Side-chain swaps in a nanobody against a Rieske domain-containing protein

The surface covered by the starting nanobody is a largely hydrophobic patch, built from a strand and nearby loops and edged with polar residues, on a Rieske domain-containing protein from Sphingobacteriaceae. Every structure and binding outcome described here is computed rather than measured.

Target sequence: MKKTAVLAIGIFLLVSCAKEDSGVPDVYVNYRFLDVEYESKRDENGLFMVSGQGVAGLMIYRISSGNYVAFDRCSTVNPGQKCAVKAEEGSAFTVIDPCSGAKFSVIDGAPAKAPAKKALKKYNVSPAVGGGYTVIN

Starting nanobody: QVQLVETGGGLVQPGGSLRLSCTASGFDVSTSLLTWYRQAPGKQRELVAVISLDGGKTNYTDSVRGRFTISRDNTKNMVYLQMNSLKPEDTAVYYCNVNLNSSWGQGTQVTVSS

A model of the two together, with the target as the first chain:
């Protein structure tokens, strides 16, 4: 974040307009995964990155048994660039936008370092018929 | 039913220390994602500290790193936040949370003032 006035604007946007608040486009997402797939593909910190889904990929994190959160990896700093956040070396719970240096929390998508002002786009994760989970928009 | 109770807040001078405690009825802290948040007057609630589901991995917002320590006591089913080298900007109501629960406790007020 560069300016104090920007913080006030960010708060206002979070209150007033949900469909445009991140600037990340709504695209079709219907990605299925199993617990065993998560366990085999997550990094040592629990972060499971998926390419080819959503706007700039997905990041998936297990917060408890059977309970996952998922976010679009598209940085909210300049969503038109579609810069994908990536795991931050040496930090277990943040991802970094390599284009701007912004950081976000893996657990709730919230801004963790300027210039991030808006949270990452969150997707729903629910149990799938026949087992596993579905990430959907 | 989940119930979160925060204690240990108070008035302290800059440079002082406080230890916050949290009890979480209905959860087992040894198998849960544990967090502390804070909300300063006129601000949104912000993440302060986290300890991973599998325990032992912690992280903090930059403004408290090196000064605050999140921990847990599995035998007492409690979560702690040790706050050292307190600054006026740490003044806020502090909340614990378990597994990103949508229900919040009443929080505990921390005021750092000379």
């Amino acid at each position: 974040m560069k300016k104090t006035a920007v913080l006030a604007i960010g708060i206002f946007l979070l209150v007033s307009c949900a469909k445009e608040d991140s600037g990340v486009p709504d695209v079709y997402v219907n990605y299925r995964f199993l617990d065993v797939e998560y366990e085999s593909k997550r990094d040592e910190n629990g972060l499971f990155m998926v390419s080819g889904q959503g706007v700039a990929g997905l990041m998936i994190y297990r917060i408890s048994s059977g309970n996952y959160v998922a976010f679009d990896r598209c940085s909210t700093v300049n969503p038109g660039q579609k810069c994908a956040v990536k795991a931050e070396e040496g930090s277990a719970f943040t991802v970094i936008d390599p284009c701007s240096g912004a950081k976000f929390s893996v657990i709730d998508g919230a801004p963790a370092k300027a210039p991030a002002k808006k949270a990452l786009k969150k997707y729903n994760v629910s149990p799938a018929v026949g087992g596993g989970y579905t990430v959907i928009n | 039913q989940v119930q979160l109770v925060e204690t240990g807040g108070g008035l302290v001078q800059p440079g002082g220390s406080l230890r916050l405690s949290c009890t979480a009825s209905g959860f087992d802290v040894s198998t849960s994602l544990l967090t502390w948040y804070r909300q300063a007057p006129g601000k949104q609630r912000e993440l302060v500290a986290v300890i991973s589901l599998d325990g032992g991995k912690t992280n903090y917002t930059d403004s408290v790193r090196g000064r605050f320590t999140i921990s847990r006591d599995n035998t007492k089913n409690m979560v702690y936040l040790q706050m050292n080298s307190l600054k006026p900007e740490d003044t806020a109501v502090y909340y614990c949370n378990v597994n990103l629960n949508s229900s919040w406790g009443q929080g505990t007020q921390v005021t750092v003032s000379s």

Numbering is sequential along each chain, and all swaps are in the nanobody. At the start, its L33 (CDR1) and L100 (CDR3) lie against target I63 and I107, while its CDR2 residues V50, S52, K57 and N59 gather around target F93. Each candidate is compared with the baseline, the best design up to that point.

The first candidate pairs D28T in CDR1 with L53I in CDR2 and is predicted to improve binding. Position 28 has no lasting contact before or after, and I53 only grazes target I63 and S64, against which the leucine rested. The contacts do not explain the gain. Both swaps enter the baseline.

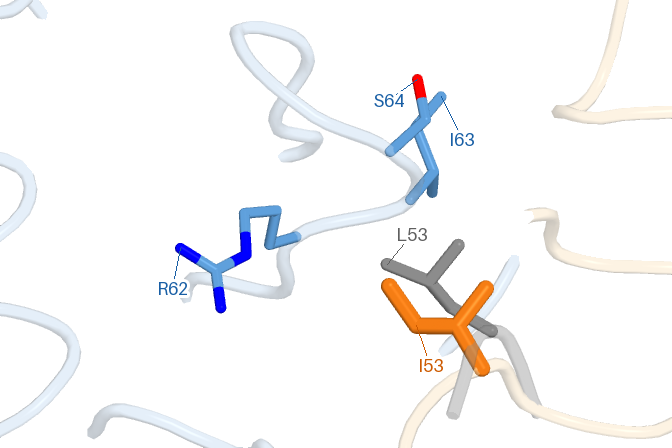
L53I is shown with the old side chain in gray, the new one in orange, and target R62, I63 and S64 in blue. Dashes in these pictures mark polar contacts in a single prediction; the description keeps to bonds found in a majority of the models.

L33Y is predicted to impair binding severely. The leucine sits against target I63 and I107, whereas the tyrosine variant has no reliable placement. A larger, polar-tipped ring may fit poorly against these aliphatic residues. L33 stays.

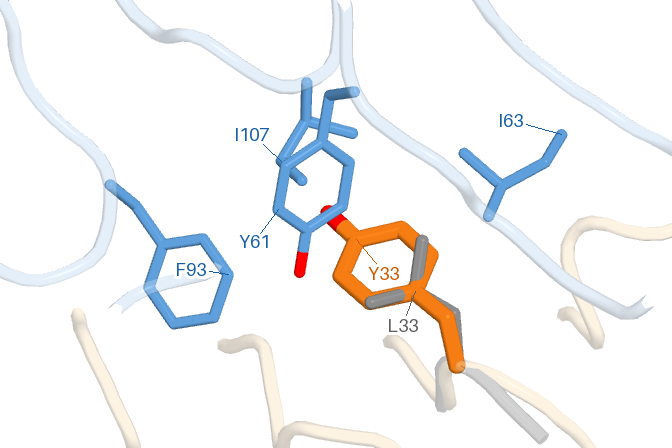
L33Y is overlaid on the earlier pose, beside target Y61, I63, F93 and I107.

In CDR3, N99Y with L100R is expected to hurt. Where N99 made only glancing contact, Y99 lies against target I63, V69 and I107 and hydrogen-bonds to target K122 and the I107 backbone. Position 100, however, leaves target I63 and I107 for N67. Losing the leucine's hydrophobic fit may outweigh the new contacts, and neither swap is kept.

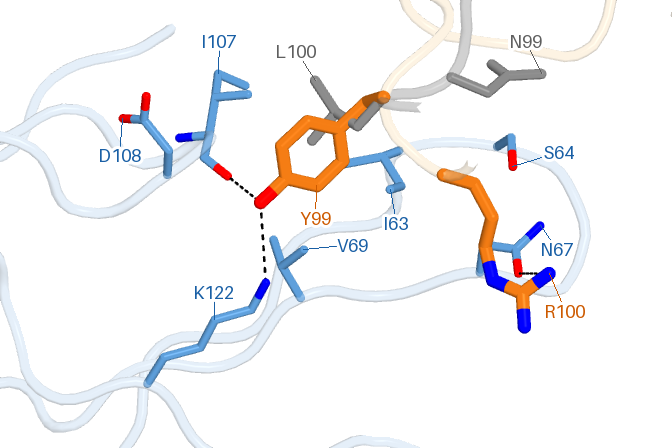
N99Y and L100R appear with target I63, N67, V69, I107 and K122.

Combining L33I and V50L is predicted to diminish binding. I33 retains target I63 and I107 and adds a backbone hydrogen bond to the former, as does nanobody S32. Position 50 keeps target F93 but loses I107, a possible source of the cost. The baseline stands.

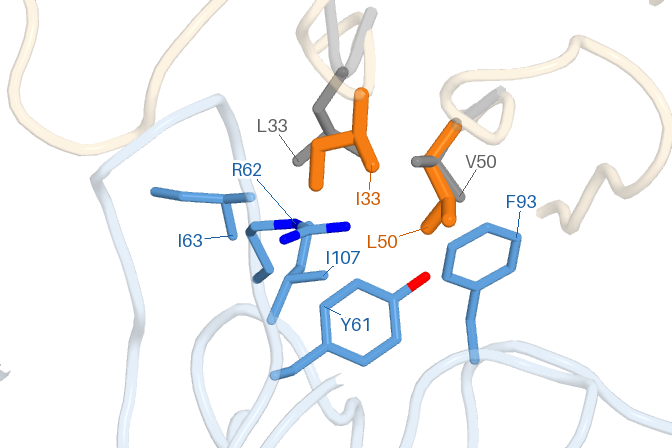
L33I and V50L are drawn near target Y61, I63, F93 and I107.

Together, S52V, N99H and L100F are expected to hurt greatly. In the baseline, S52 and N99 touch the target lightly and L100 rests on target I63 and I107. The candidate has no dependable pose, so the contacts cannot assign blame, and it is dropped.

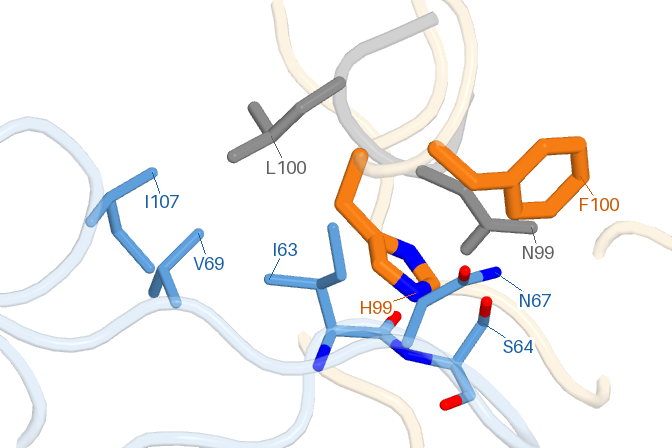
N99H and L100F are superimposed on the earlier pose, with target I63, S64, V69 and I107.

The candidate carrying L33I and S52A is predicted to impair binding. I33 gains target Y61 and a backbone hydrogen bond with target I63, and A52 settles against target F93. These added contacts leave the decline unexplained, although both candidates with I33 so far fall short. Neither swap is retained.

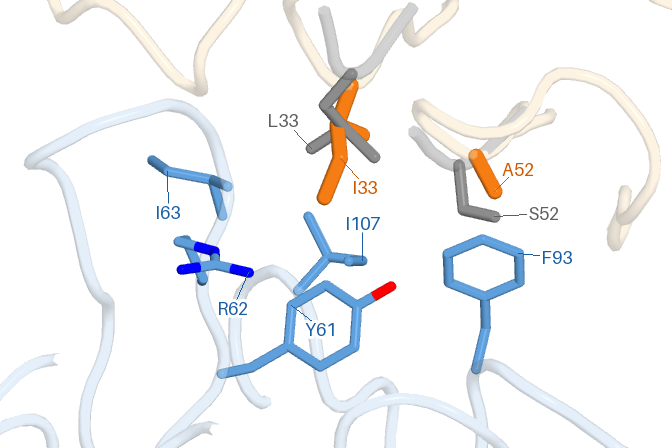
L33I and S52A are shown among target Y61, I63, F93 and I107.

On its own, L33F is predicted to diminish binding. The ring reaches target Y61 and F93 as well as I63 and I107, but nanobody K57 loses target A92. Taken with the tyrosine result, this suggests that aromatic bulk here disturbs the surrounding fit. Leucine remains.

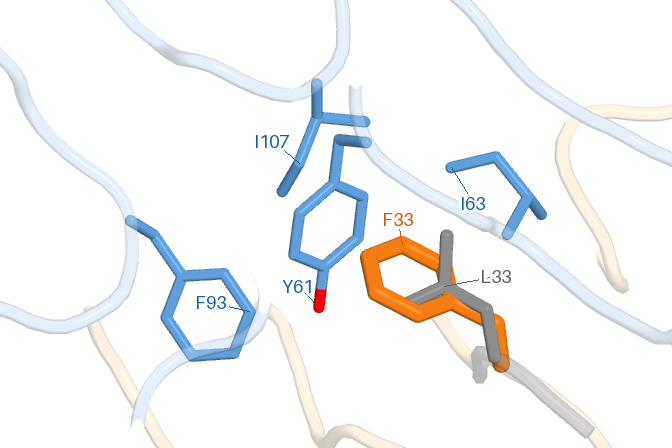
L33F is seen with target Y61, I63, F93 and I107.

L33I, D54V and L100F in combination are predicted to impair binding sharply. Both leucines that cover target I63 and I107 change, along with the unengaged D54 of CDR2, and no trustworthy pose emerges. Disruption of the leucine pair is a plausible cause, though no swap is isolated. The baseline is unchanged.

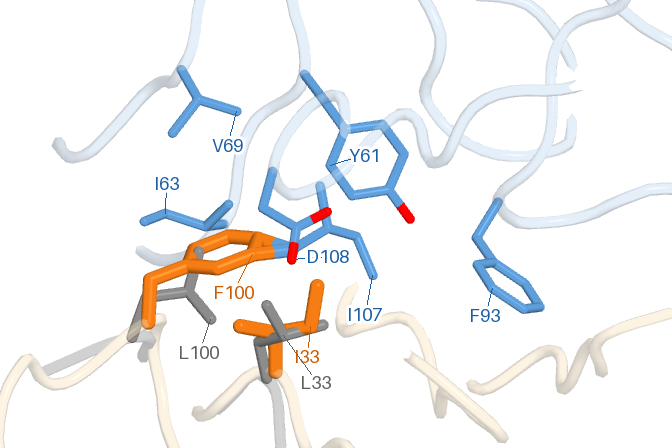
L100F and L33I are drawn with target Y61, I63, V69, F93 and I107.

The single swap D54G is expected to hurt. Neither residue holds a stable contact with the target, so the contacts offer no reason; glycine may make the loop too flexible. It is not adopted.

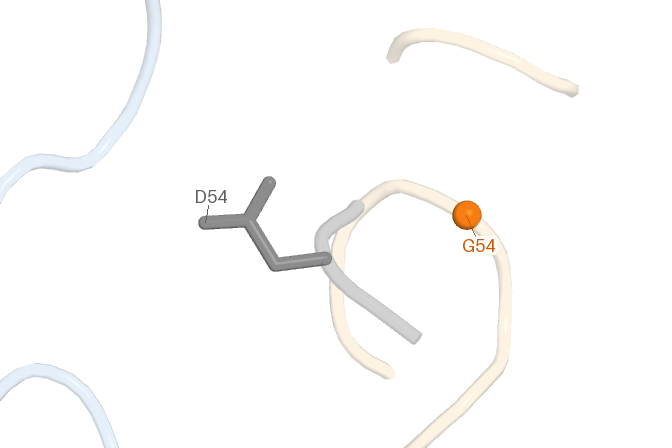
D54G is shown with the old nanobody laid onto the new pose and no target residue near enough to draw.

Within CDR2, V50M, I53L and K57H are jointly predicted to diminish binding. The pose shifts, with M50 still on target F93 and I107 and L53 on target S64. K57 had hydrogen-bonded to target N45 and lain against target A92 and F93, but H57 merely brushes target E44. The lysine's lost reach may be the cost, and all three swaps are discarded.

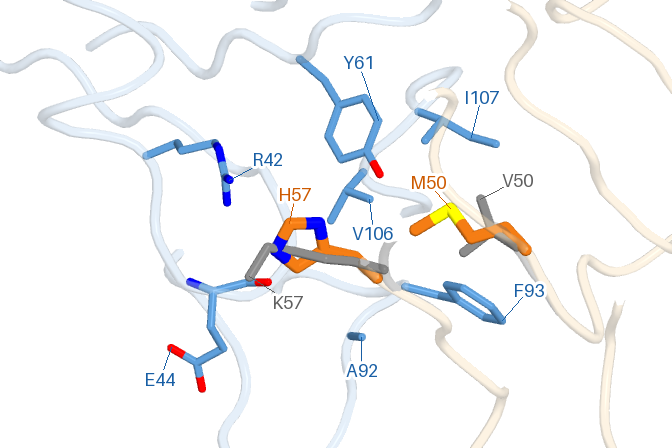
K57H and V50M appear near target E44, A92, F93 and I107, with the old nanobody laid onto the new pose.

In the same loop, D54W, T58S and N59R are predicted to boost binding greatly. Where the aspartate had no stable partner, W54 nestles among target Y38, R42, N45, G46, Y61 and R62 and hydrogen-bonds to the R62 backbone. An indole suits such a site, offering a broad face to tyrosine and arginine side chains and an NH to a carbonyl. Positions 58 and 59 meet target F93 much as before, so the tryptophan is the likely, though not isolated, source of the gain. All three swaps join the baseline.

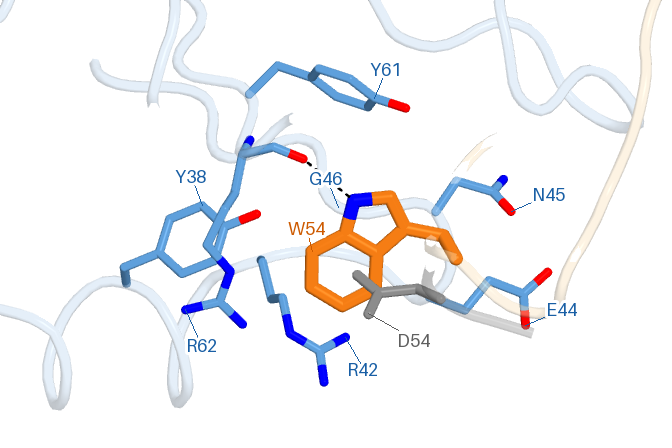
D54W is shown with target Y38, R42, N45, G46, Y61 and R62.

A candidate with V50K, S52Y and S58T is expected to hurt badly. V50 and S52 had both rested on target F93, with S58 at its edge, and the variant cannot be placed with confidence. A charge and a large ring may be hard to accommodate beside that phenylalanine. None is carried forward.

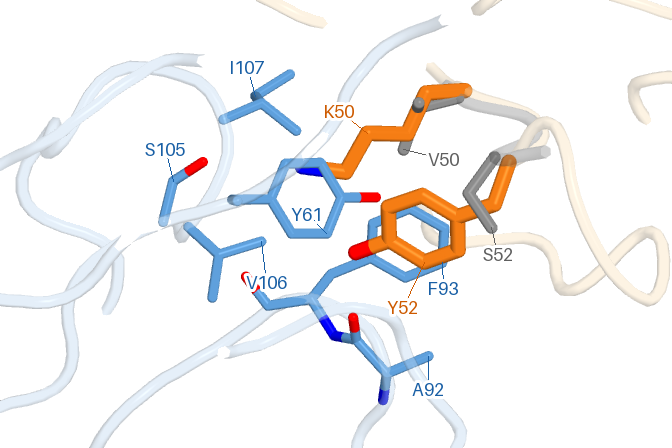
V50K and S52Y are overlaid on the earlier pose, near target Y61, A92, F93 and I107.

The reversion R59N is predicted to improve binding. Either side chain lies against target F93, and nanobody I53 now gains target R62. The shorter, neutral residue may let CDR2 settle better. The result also implies that the earlier gain came from position 54 or 58. N59 returns to the baseline.

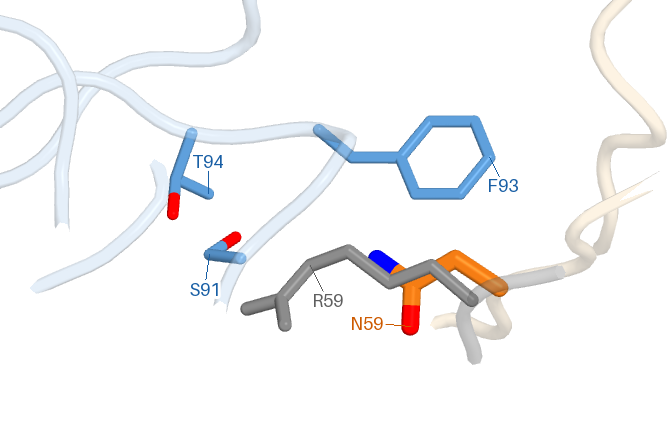
R59N is drawn beside target S91, F93 and T94.

T35V in CDR1, together with S52R, is predicted to diminish binding substantially. V35 picks up target I107, and R52 leaves target F93 for N45 and Y61, hydrogen-bonding to the N45 backbone. Meanwhile W54 loses its hydrogen bond to target R62, and K57 loses target A92 and F93. The long arginine may displace its neighbors. The pair is rejected.

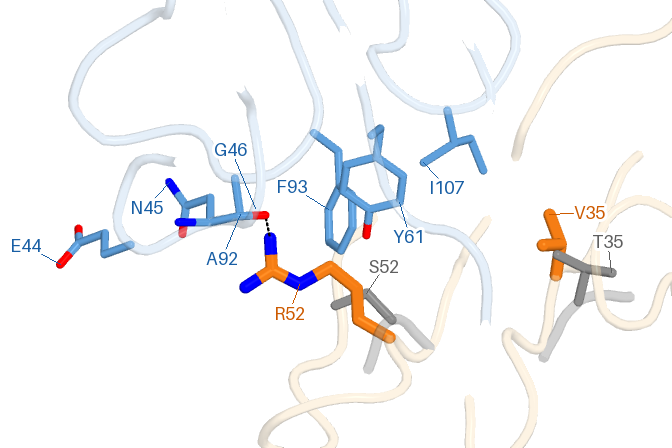
S52R and T35V appear with target N45, Y61, F93 and I107.

W54D, K57E and S58T are expected to hurt considerably. They remove the indole from its site and replace the lysine that lay on target A92 and F93, leaving no credible pose. Two new carboxylates near target E44 could add repulsion to the lost packing. The baseline holds.

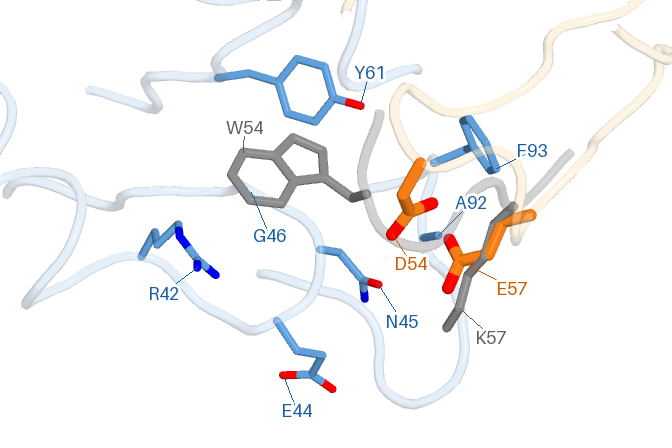
W54D and K57E are superimposed on the earlier pose, with target R42, E44, N45, A92 and F93.

The set K57S, N59Q and N99S is predicted to impair binding strongly. S57 no longer reaches target A92 and F93, although Q59 touches both, and S99 lacks the asparagine's hydrogen bond to target S64. Nanobody I53 also loses target I63, and W54 its hydrogen bond. The shorter side chains may loosen the wider interface, and the set is not kept.

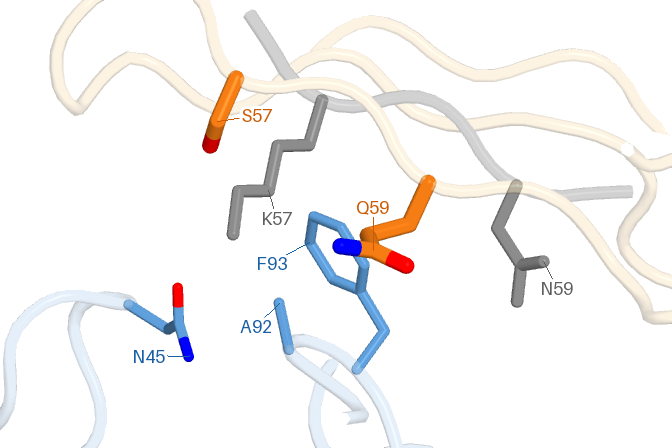
K57S and N59Q are shown by target N45, A92 and F93.

Pairing L33F with W54D is predicted to diminish binding greatly. L33 had held target I63 and I107, and W54 the site beside target Y61 and R62; without them, no reliable pose is found. Phenylalanine was already unfavorable alone, and removing the indole probably compounds the loss. Neither swap is adopted.

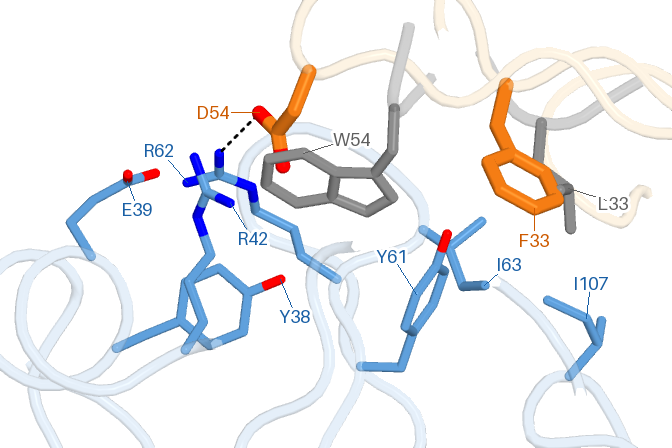
W54D and L33F are drawn with target Y38, R42, Y61, R62, I63 and I107.

The best design overall is the baseline left by R59N. It differs from the start by D28T, L53I, D54W and T58S, has a confidently modelled interface, and is predicted to bind far better.

Final nanobody: QVQLVETGGGLVQPGGSLRLSCTASGFTVSTSLLTWYRQAPGKQRELVAVISIWGGKSNYTDSVRGRFTISRDNTKNMVYLQMNSLKPEDTAVYYCNVNLNSSWGQGTQVTVSS

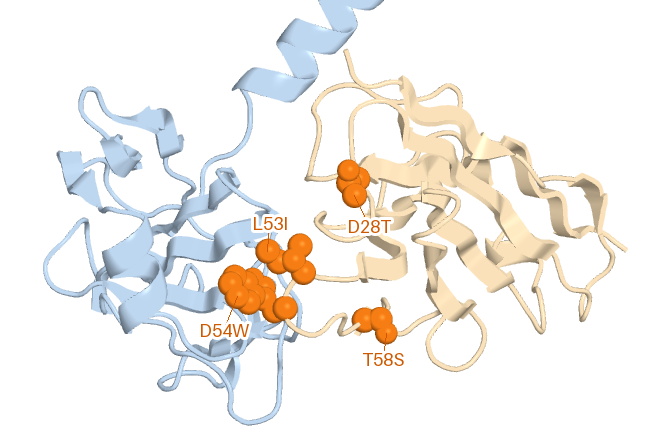
The whole final complex is shown with the target in pale blue, the nanobody in pale orange, and side chains that differ from the start as orange spheres.

For this target, the predictions favor a binder with tryptophan at 54, set among target Y38, R42, Y61 and R62 and hydrogen-bonded to the backbone. They favor leucines at 33 and 100 over target I63 and I107, supported by I53 along the strand and N99 bonded to target S64. Around target F93, they prefer compact V50 and S52, a long lysine at 57, and asparagine over arginine at 59. They disfavor aromatic rings at 33 and glycine at 54 and, on the evidence of combined swaps only, isoleucine at 33, bulk or charge at 50 and 52, and replacement of W54, K57 or L100. Added contacts alone do not ensure better predicted binding, especially when they cost existing ones.